The starting design was a 114-residue nanobody (VHH) aimed at a DUF5640 domain-containing protein. It sat with CDR2 across the target's strands, with CDR1, CDR3 and some framework residues filling in around it.

Target: MKKLLLSIAMLFSIAMYSHDLSDKLRGAWSSEKTSYYVVILHDENKGYELVNFSFAENQTLKETVVEEGKNYIKTKVYNPTNDFETFVTYTFINGELHCEFEGKSNHVTIYKKYWLMTN

Starting nanobody: QVQLQESGGGLVQAGGSLRLSCAASGSITSGDIMGWYRQAPGKQREFVAISFLGKTSYAGSVKGRFTISRDNAKNTVYLQMNSLEPEDTAVYYCNVLNERGDYWGQGTQVTVSA

Here is the predicted structure of the unmutated complex.
Amino acid sequence: MKKLLLSIAMLFSIAMYSHDLSDKLRGAWSSEKTSYYVVILHDENKGYELVNFSFAENQTLKETVVEEGKNYIKTKVYNPTNDFETFVTYTFINGELHCEFEGKSNHVTIYKKYWLMTN
Amino acid sequence: QVQLQESGGGLVQAGGSLRLSCAASGSITSGDIMGWYRQAPGKQREFVAISFLGKTSYAGSVKGRFTISRDNAKNTVYLQMNSLEPEDTAVYYCNVLNERGDYWGQGTQVTVSA
């Protein structure tokens, strides 16, 4: 009973803060330093769908969420053109999305919500 | 508020084509994220296609067969579905995501028979 109650409480906590983060992340994100837009979609049942767009192409790379924390998601990116796989961490900080590729610890790209930039 | 109404679903033989339409009650722009999702019986809703700033992205299972397009003057988004397979049978939902919120239609049934 006590172990089951703790498990139920943990599931509620995970679902609660996942919902809060997903509400903040959903939408389009852009940066003045890159030509890419990160579009983040979230379905309550399916979870996240991330698509990285460029204006040079109608189709870019999809990203699969492999880890989610209180203020971040970590994705796996596979590029079929060169058969390369890497990981990206997106951290939500004060209304911004901080993007860092695995192995590039000093290269954080800061994204802002696209709609806020057009207002 | 955006209200969405899908149409164009129906019964079609494998190999056939259908065009779905989604009429939006309010103005939509290229900066709105517009998309199509589908849900087959007993399965979770899954991503099909999106359109954003004149660019598109598709689920792997539909790439090359389905085309999302939009007519902003008519506040309408379309899904052209070619080379349909029985596995495409589902309720198809239109979605608009913008600064104001995340809006869904009620869905249109597509049934593909062998």
């Amino acid at each position: 009973m006590k172990k089951l109650l703790l498990s139920i409480a943990m599931l509620f906590s995970i679902a609660m803060y996942s919902h809060d983060l997903s509400d903040k992340l959903r939408g389009a994100w852009s940066s003045e330093k890159t030509s890419y837009y990160v579009v983040i979609l979230h379905d309550e049942n399916k979870g996240y769908e991330l698509v990285n767009f460029s204006f040079a192409e109608n189709q870019t790379l999809k990203e699969t969420v492999v880890e989610e924390g209180k203020n971040y998601i970590k994705t796996k990116v596979y590029n079929p053109t060169n058969d390369f796989e890497t990981f990206v961490t997106y951290t939500f900080i004060n209304g911004e999305l901080h993007c860092e590729f695995e192995g590039k610890s000093n290269h954080v790209t800061i994204y802002k919500k696209y709609w806020l930039m057009t207002n | 508020q955006v209200q969405l109404q899908e149409s164009g679903g129906g019964l079609v033989q494998a190999g056939g084509s259908l065009r779905l339409s989604c009429a939006a009650s309010g103005s939509i722009t290229s900066g709105d994220i517009m998309g199509w999702y589908r849900q087959a019986p007993g399965k979770q809703r899954e991503f099909v296609a999106i359109s954003f700033l004149g660019k598109t992205s598709y689920a792997g299972s539909v790439k090359g067969r389905f085309t999302i397009s939009r007519d902003n003057a008519k506040n309408t988004v379309y899904l052209q579905m070619n080379s349909l397979e029985p596995e495409d049978t589902a309720v198809y939902y239109c979605n608009v995501l913008n600064e104001r919120g995340d809006y869904w239609g009620q869905g249109t049934q597509v049934t593909v028979s062998a």

Every structure here was computed, and every binding outcome was inferred from those models rather than measured. Numbering runs sequentially along each chain, not by an antibody scheme.

The binder's I50, F52, L53, K55 and S57 covered a largely hydrophobic surface that included target Y37, V51, F53, F55 and Y114. Binder I33 and E99 touched target W115, while binder R45 and D102 formed salt bridges with target D43 and R26, respectively. This was the first baseline, and only an improvement replaced it.

If I had to sum up round 1, K55R plus L97W, the prediction would be "much worse". In the baseline, K55 in CDR2 lay against target F53 and F55, and L97 in CDR3 against target R26. The variant could not be placed reliably, so I couldn't tell which change was responsible.

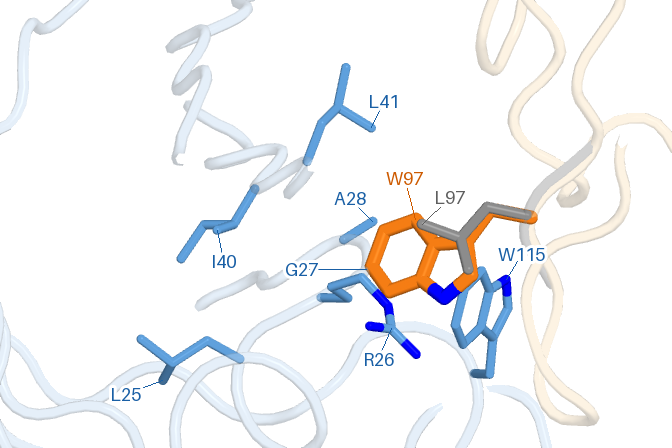
L97W laid onto the earlier pose, with the old side chain gray, the new one orange, and target residues including R26, L41 and W115 blue. The close-ups each come from a single predicted structure, whose polar contacts are dashed; the description keeps to bonds found in a majority of the models.

With I50Y and N98S in round 2, predicted binding went down. I50 had nestled among target L41, V51 and F53, whereas N98 in CDR3 only grazed target W115. Tyrosine may have crowded that hydrophobic spot, but there was no dependable pose to check.

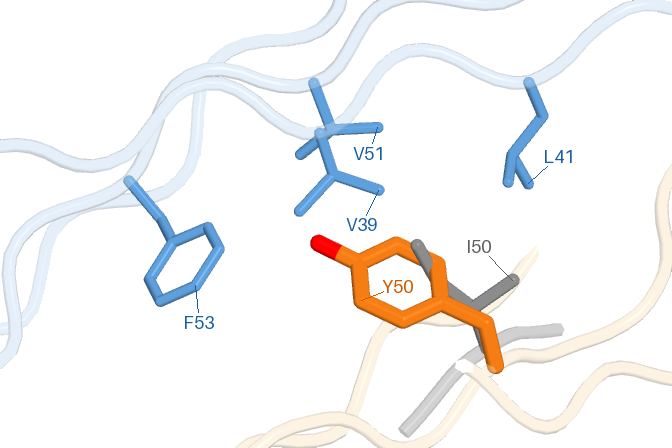
I50Y beside target V39, L41, V51 and F53.

In round 3, the K55F/E99I variant was predicted to perform worse than the baseline. Both changes replaced charged residues lying against target aromatics, F53 and F55 for K55 and W115 for E99. Hydrophobic replacements sound reasonable there, but the pose became uncertain and offered no explanation.

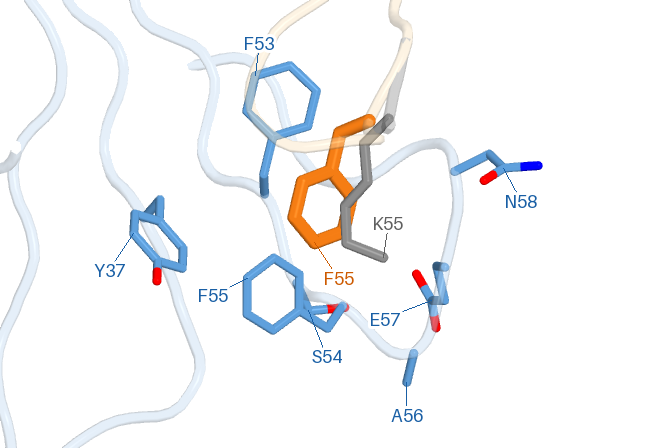
K55F overlaid on the earlier pose, near target F53, F55 and N58.

When S57Y and D102Q were introduced in round 4, the modelled complex was about as tight as before. Y57 kept target V51, lost F53, reached K62 and hydrogen-bonded to E49. In CDR3, the neutral Q102 gave up the salt bridge to target R26. A gain and a loss may have cancelled, and neither change was kept.

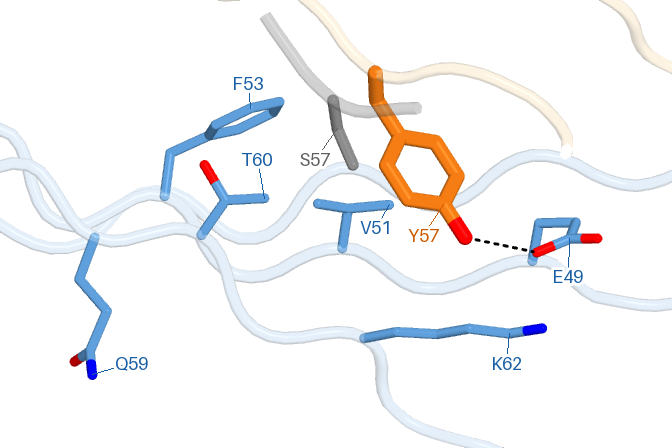
S57Y among target E49, V51, F53 and K62.

For round 5, I50K with G54Y, the short version of the prediction was "far worse". Lysine put a charge where isoleucine had met target L41, V51 and F53, and burying a charge is usually costly. G54 had no consistent contact, though glycine can matter for loop shape. Without a trustworthy pose, both remained suspects.

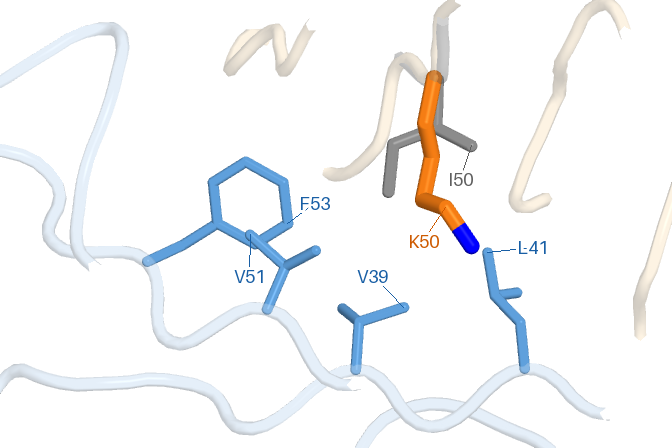
I50K superimposed on the earlier pose, with target L41, V51 and F53.

Making I33W and L53F in round 6 lowered predicted binding. I33 in CDR1 had fitted against target G27, A28, V39 and W115, and L53 against target Y37, F55 and Y114. The larger rings may not have fitted, though the variant gave no clear binding arrangement to inspect.

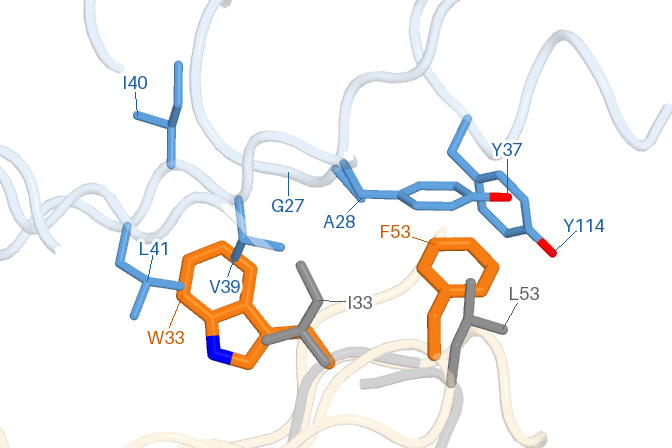
I33W and L53F laid onto the earlier pose, near target A28, Y37, V39 and Y114.

Round 7's variant, L97Y alone, fell below the baseline in the prediction. Leucine had rested on target R26, and with tyrosine the binder had no reliable placement. This suggested that a bulky aromatic suited the position poorly.

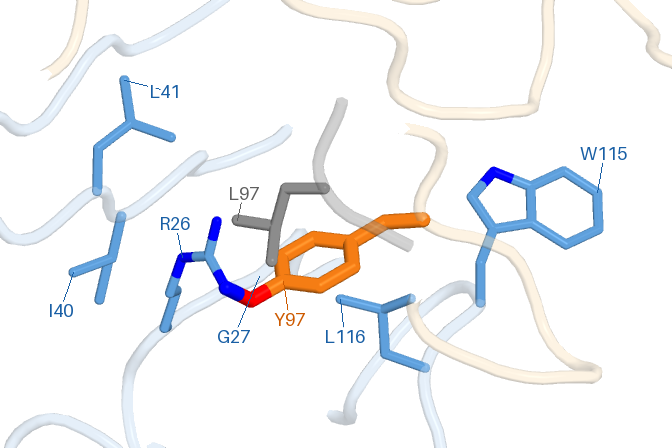
L97Y with target R26, G27, L41 and W115.

When G31M and D102E went in for round 8, the complex was predicted to be tighter, and this became the baseline. G31 in CDR1 had only brushed target Y114 and W115, while methionine packed against the helical Y114 and T118. E102, one carbon longer than aspartate, traded the salt bridge for packing on target R26 and L41 and a hydrogen bond to the H42 backbone.

The pose also shifted. The binder's framework Y37 picked up target L41 and V51, and binder Q39 hydrogen-bonded to target K46. Meanwhile, binder I33, Q44 and F47 lost target G27, N45 and L41, respectively. With so much moving, neither change could take sole credit.

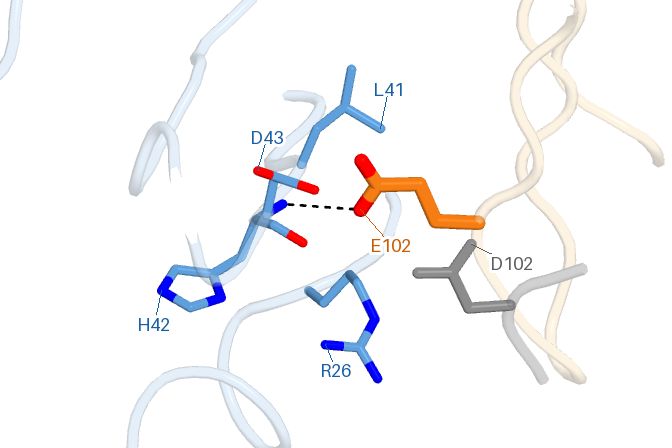
D102E next to target R26, L41, H42 and D43.

In a word, the prediction for T56L in round 9 was "worse". This CDR2 threonine had hardly reached target F55, and the leucine variant had no convincing pose. The contacts didn't explain the loss.

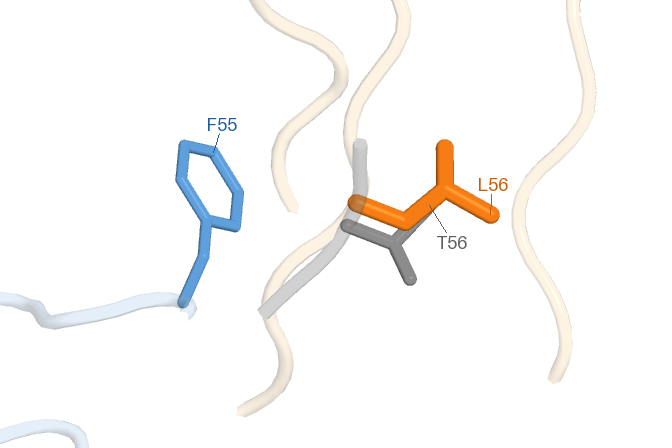
T56L near target F55.

With L97I in round 10, expected binding dropped. In the shifted pose, L97 touched target G27, L41 and W115, but isoleucine held only L41. The two are equal in size and similarly hydrophobic, so shape was the likely issue, since isoleucine branches closer to the backbone.

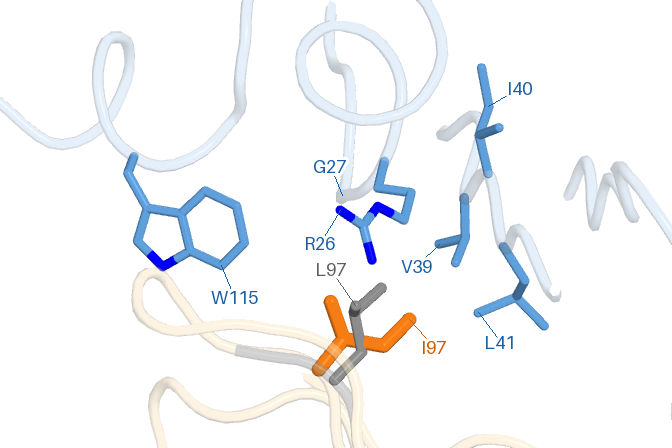
L97I among target G27, V39, L41 and W115.

In round 11, the M31F/S57I variant was predicted to perform far better than the baseline, and replaced it. F31 exchanged methionine's packing for a backbone hydrogen bond with target W115. S57 had touched target F53 and F55 and hydrogen-bonded to T60; isoleucine lost that bond but packed across target F53, F55, N58 and T60.

Elsewhere, binder I50 gained target V51, binder L53 lost target Y37, and binder Y58 lost a backbone hydrogen bond with target T60. A hydrophobic side chain plausibly suited the phenylalanine patch better than serine, but neither change was tested alone.

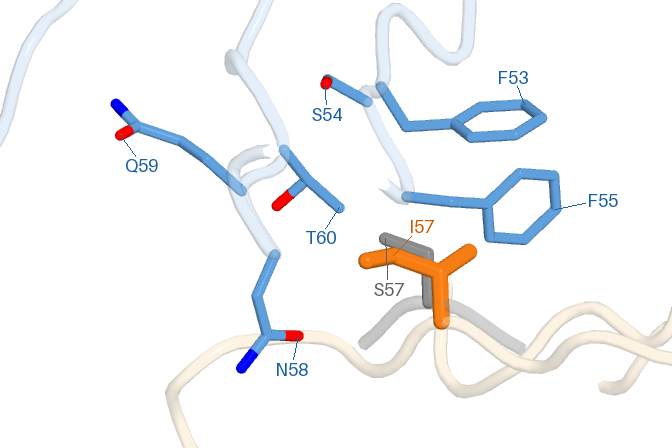
S57I against target F53, F55, N58 and T60.

Once F52M was introduced in round 12, the modelled complex was tighter, and the change was carried forward. Methionine kept the contacts with target Y37, F55 and Y114 and added F53, perhaps because its flexible chain could settle between the rings. Binder F31 also gained target T118, and binder I33 gained target Y114.

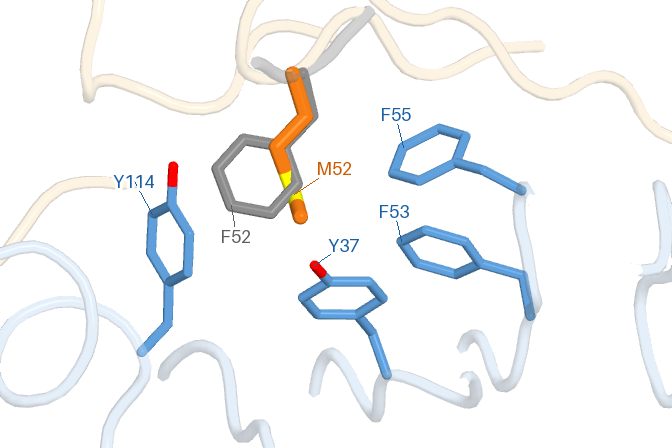
F52M among target Y37, F53, F55 and Y114.

I'd sum up round 13, M52W plus Y58F, as neutral in the prediction, so the baseline stood. Tryptophan kept methionine's aromatic partners and added target A28, while CDR2 position 58 only skimmed target T60 either way. Binder E102 gained target R26, but the contacts just acquired by binder F31 and I33 disappeared, possibly offsetting the gains.

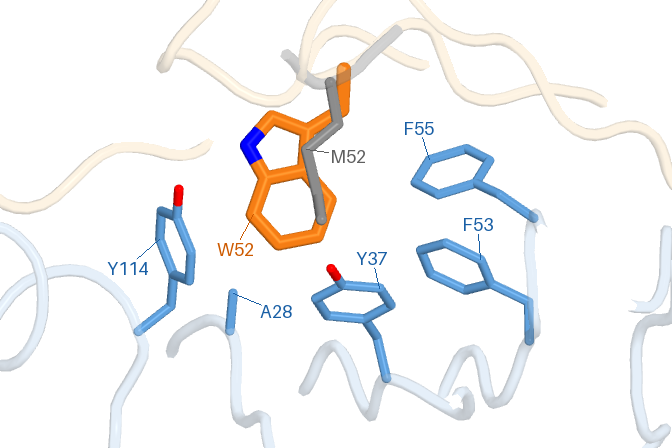
M52W with target A28, Y37, F53, F55 and Y114.

Making M52V in round 14 sent predicted binding sharply down. Where methionine had spanned target Y37, F53, F55 and Y114, valine touched only F55. Since phenylalanine, methionine and tryptophan had all been workable, I inferred that this position needed reach as well as hydrophobicity.

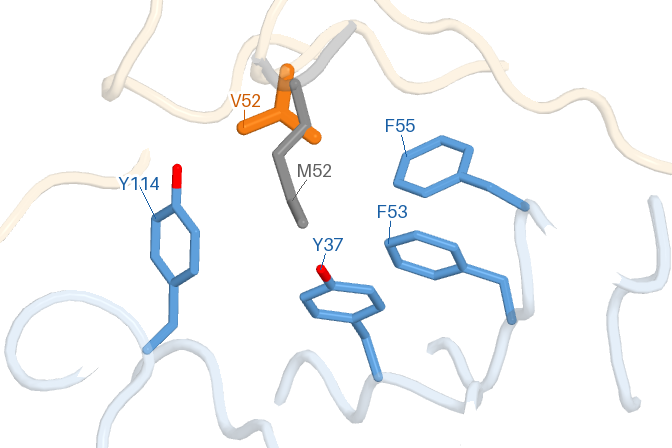
M52V facing target Y37, F53, F55 and Y114.

The F31W variant in round 15 was computed to be on par with the baseline and wasn't kept. Tryptophan retained target T118 and added both packing and a backbone hydrogen bond with target Y114. Those extra contacts brought no evident benefit.

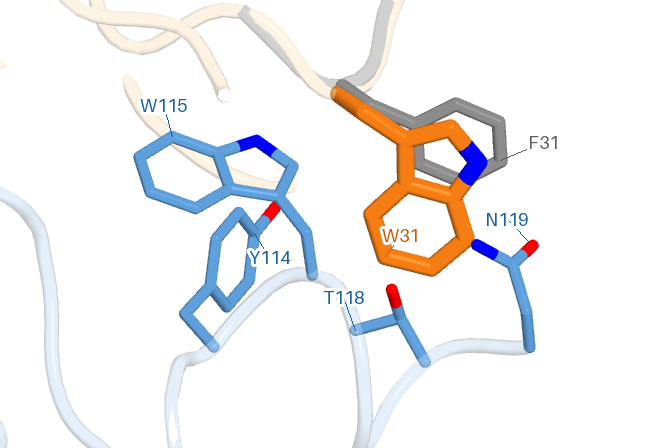
F31W beside target Y114, W115, T118 and N119.

When F31L went in for round 16, the predicted strength of the complex was essentially unchanged, so F31 stayed. Leucine also held target T118 and made a backbone hydrogen bond with target Y114. The position apparently accepted several sizeable hydrophobic residues, with no need for a ring.

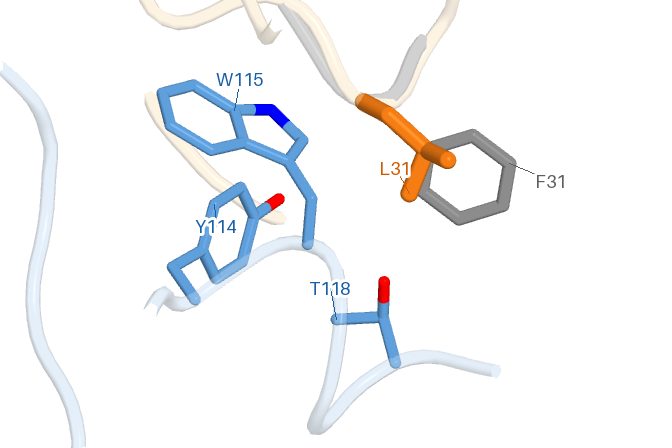
F31L beside target Y114, W115 and T118.

The computed verdict on I33K with I57V in round 17 was "much worse". I33 had packed on target Y114, while lysine merely grazed the hydrophobic V39 and L41. The shorter V57 kept target F53, F55 and T60 but lost N58. Binder F31 also lost target T118, and binder Y37 lost target E49 and V51. I suspected the charge in nonpolar surroundings, though the pairing left that open.

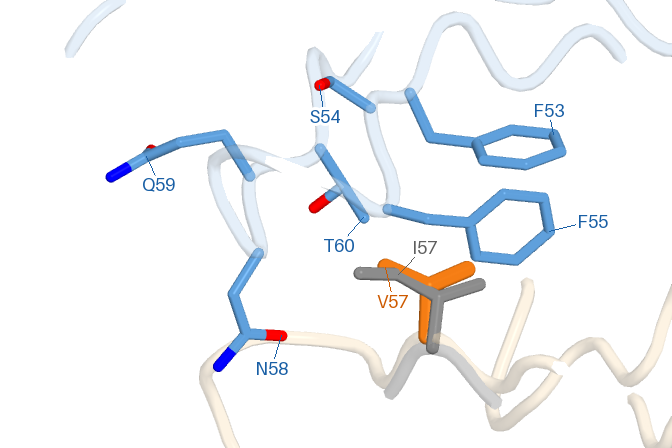
I57V near target F53, F55, N58 and T60.

With L97Y and E102Y in round 18, predicted binding fell steeply. Y97 kept target V39, L41 and W115 but lost G27. Y102 preserved the hydrogen bond to the target's H42 backbone while moving its packing from L41 to R26, and binder Y37 lost target E49. The result agreed with the earlier L97Y loss, although E102Y may have contributed.

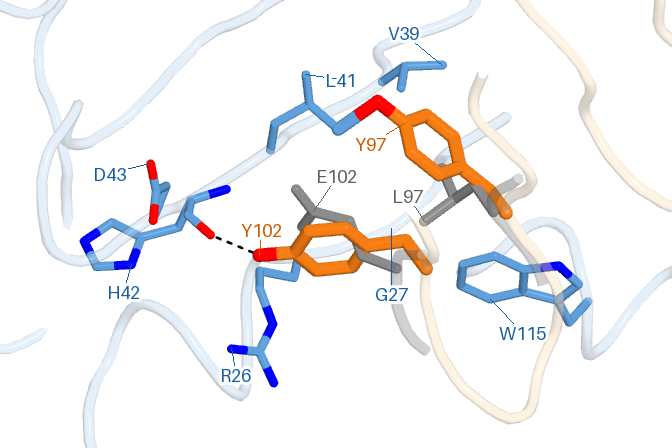
L97Y and E102Y with target R26, G27, L41, H42 and W115.

The best design overall was the one from round 12, carrying G31F, F52M, S57I and D102E relative to the start. It was predicted to bind far better than the starting design, with a confidently modelled interface.

Final nanobody: QVQLQESGGGLVQAGGSLRLSCAASGSITSFDIMGWYRQAPGKQREFVAISMLGKTIYAGSVKGRFTISRDNAKNTVYLQMNSLEPEDTAVYYCNVLNERGEYWGQGTQVTVSA

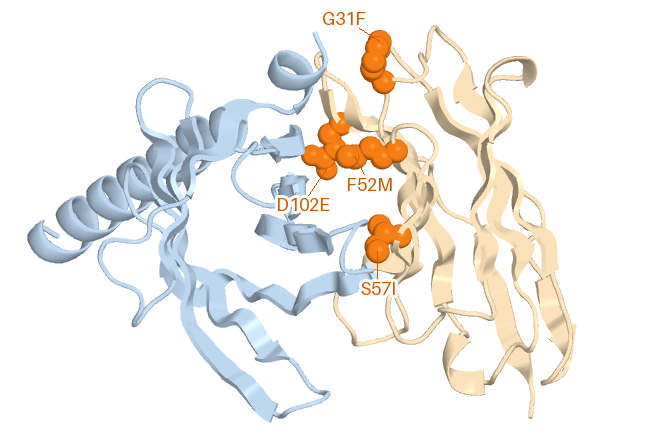
The whole final complex, with the target pale blue, the binder pale orange and the side chains that differ from the start as orange spheres.

For this target, the predictions favored well-fitted hydrophobic coverage of the strands and the neighboring helical residues. In CDR2, that meant a long side chain at 52, methionine or tryptophan, reaching target Y37, F53, F55 and Y114. Alongside it, the best design had isoleucine at 50 over target V51 and F53, and at 57 over target F53, F55, N58 and T60. In CDR1, I33 met target Y114, and phenylalanine, leucine or tryptophan served equally at 31 against target T118.

In CDR3, the models preferred leucine at 97 against target G27, V39, L41 and W115, with E102 bonding to the target's H42 backbone. The framework took part too, with binder Y37, F47 and W104 adding packing and binder R45 forming a salt bridge with target E49.

The clearest things to avoid were valine at 52, isoleucine or tyrosine at 97, and leucine at 56. Lysine or a large aromatic at 33 or 50, and replacements for K55, also fared poorly in the predictions, although that evidence came only from paired changes.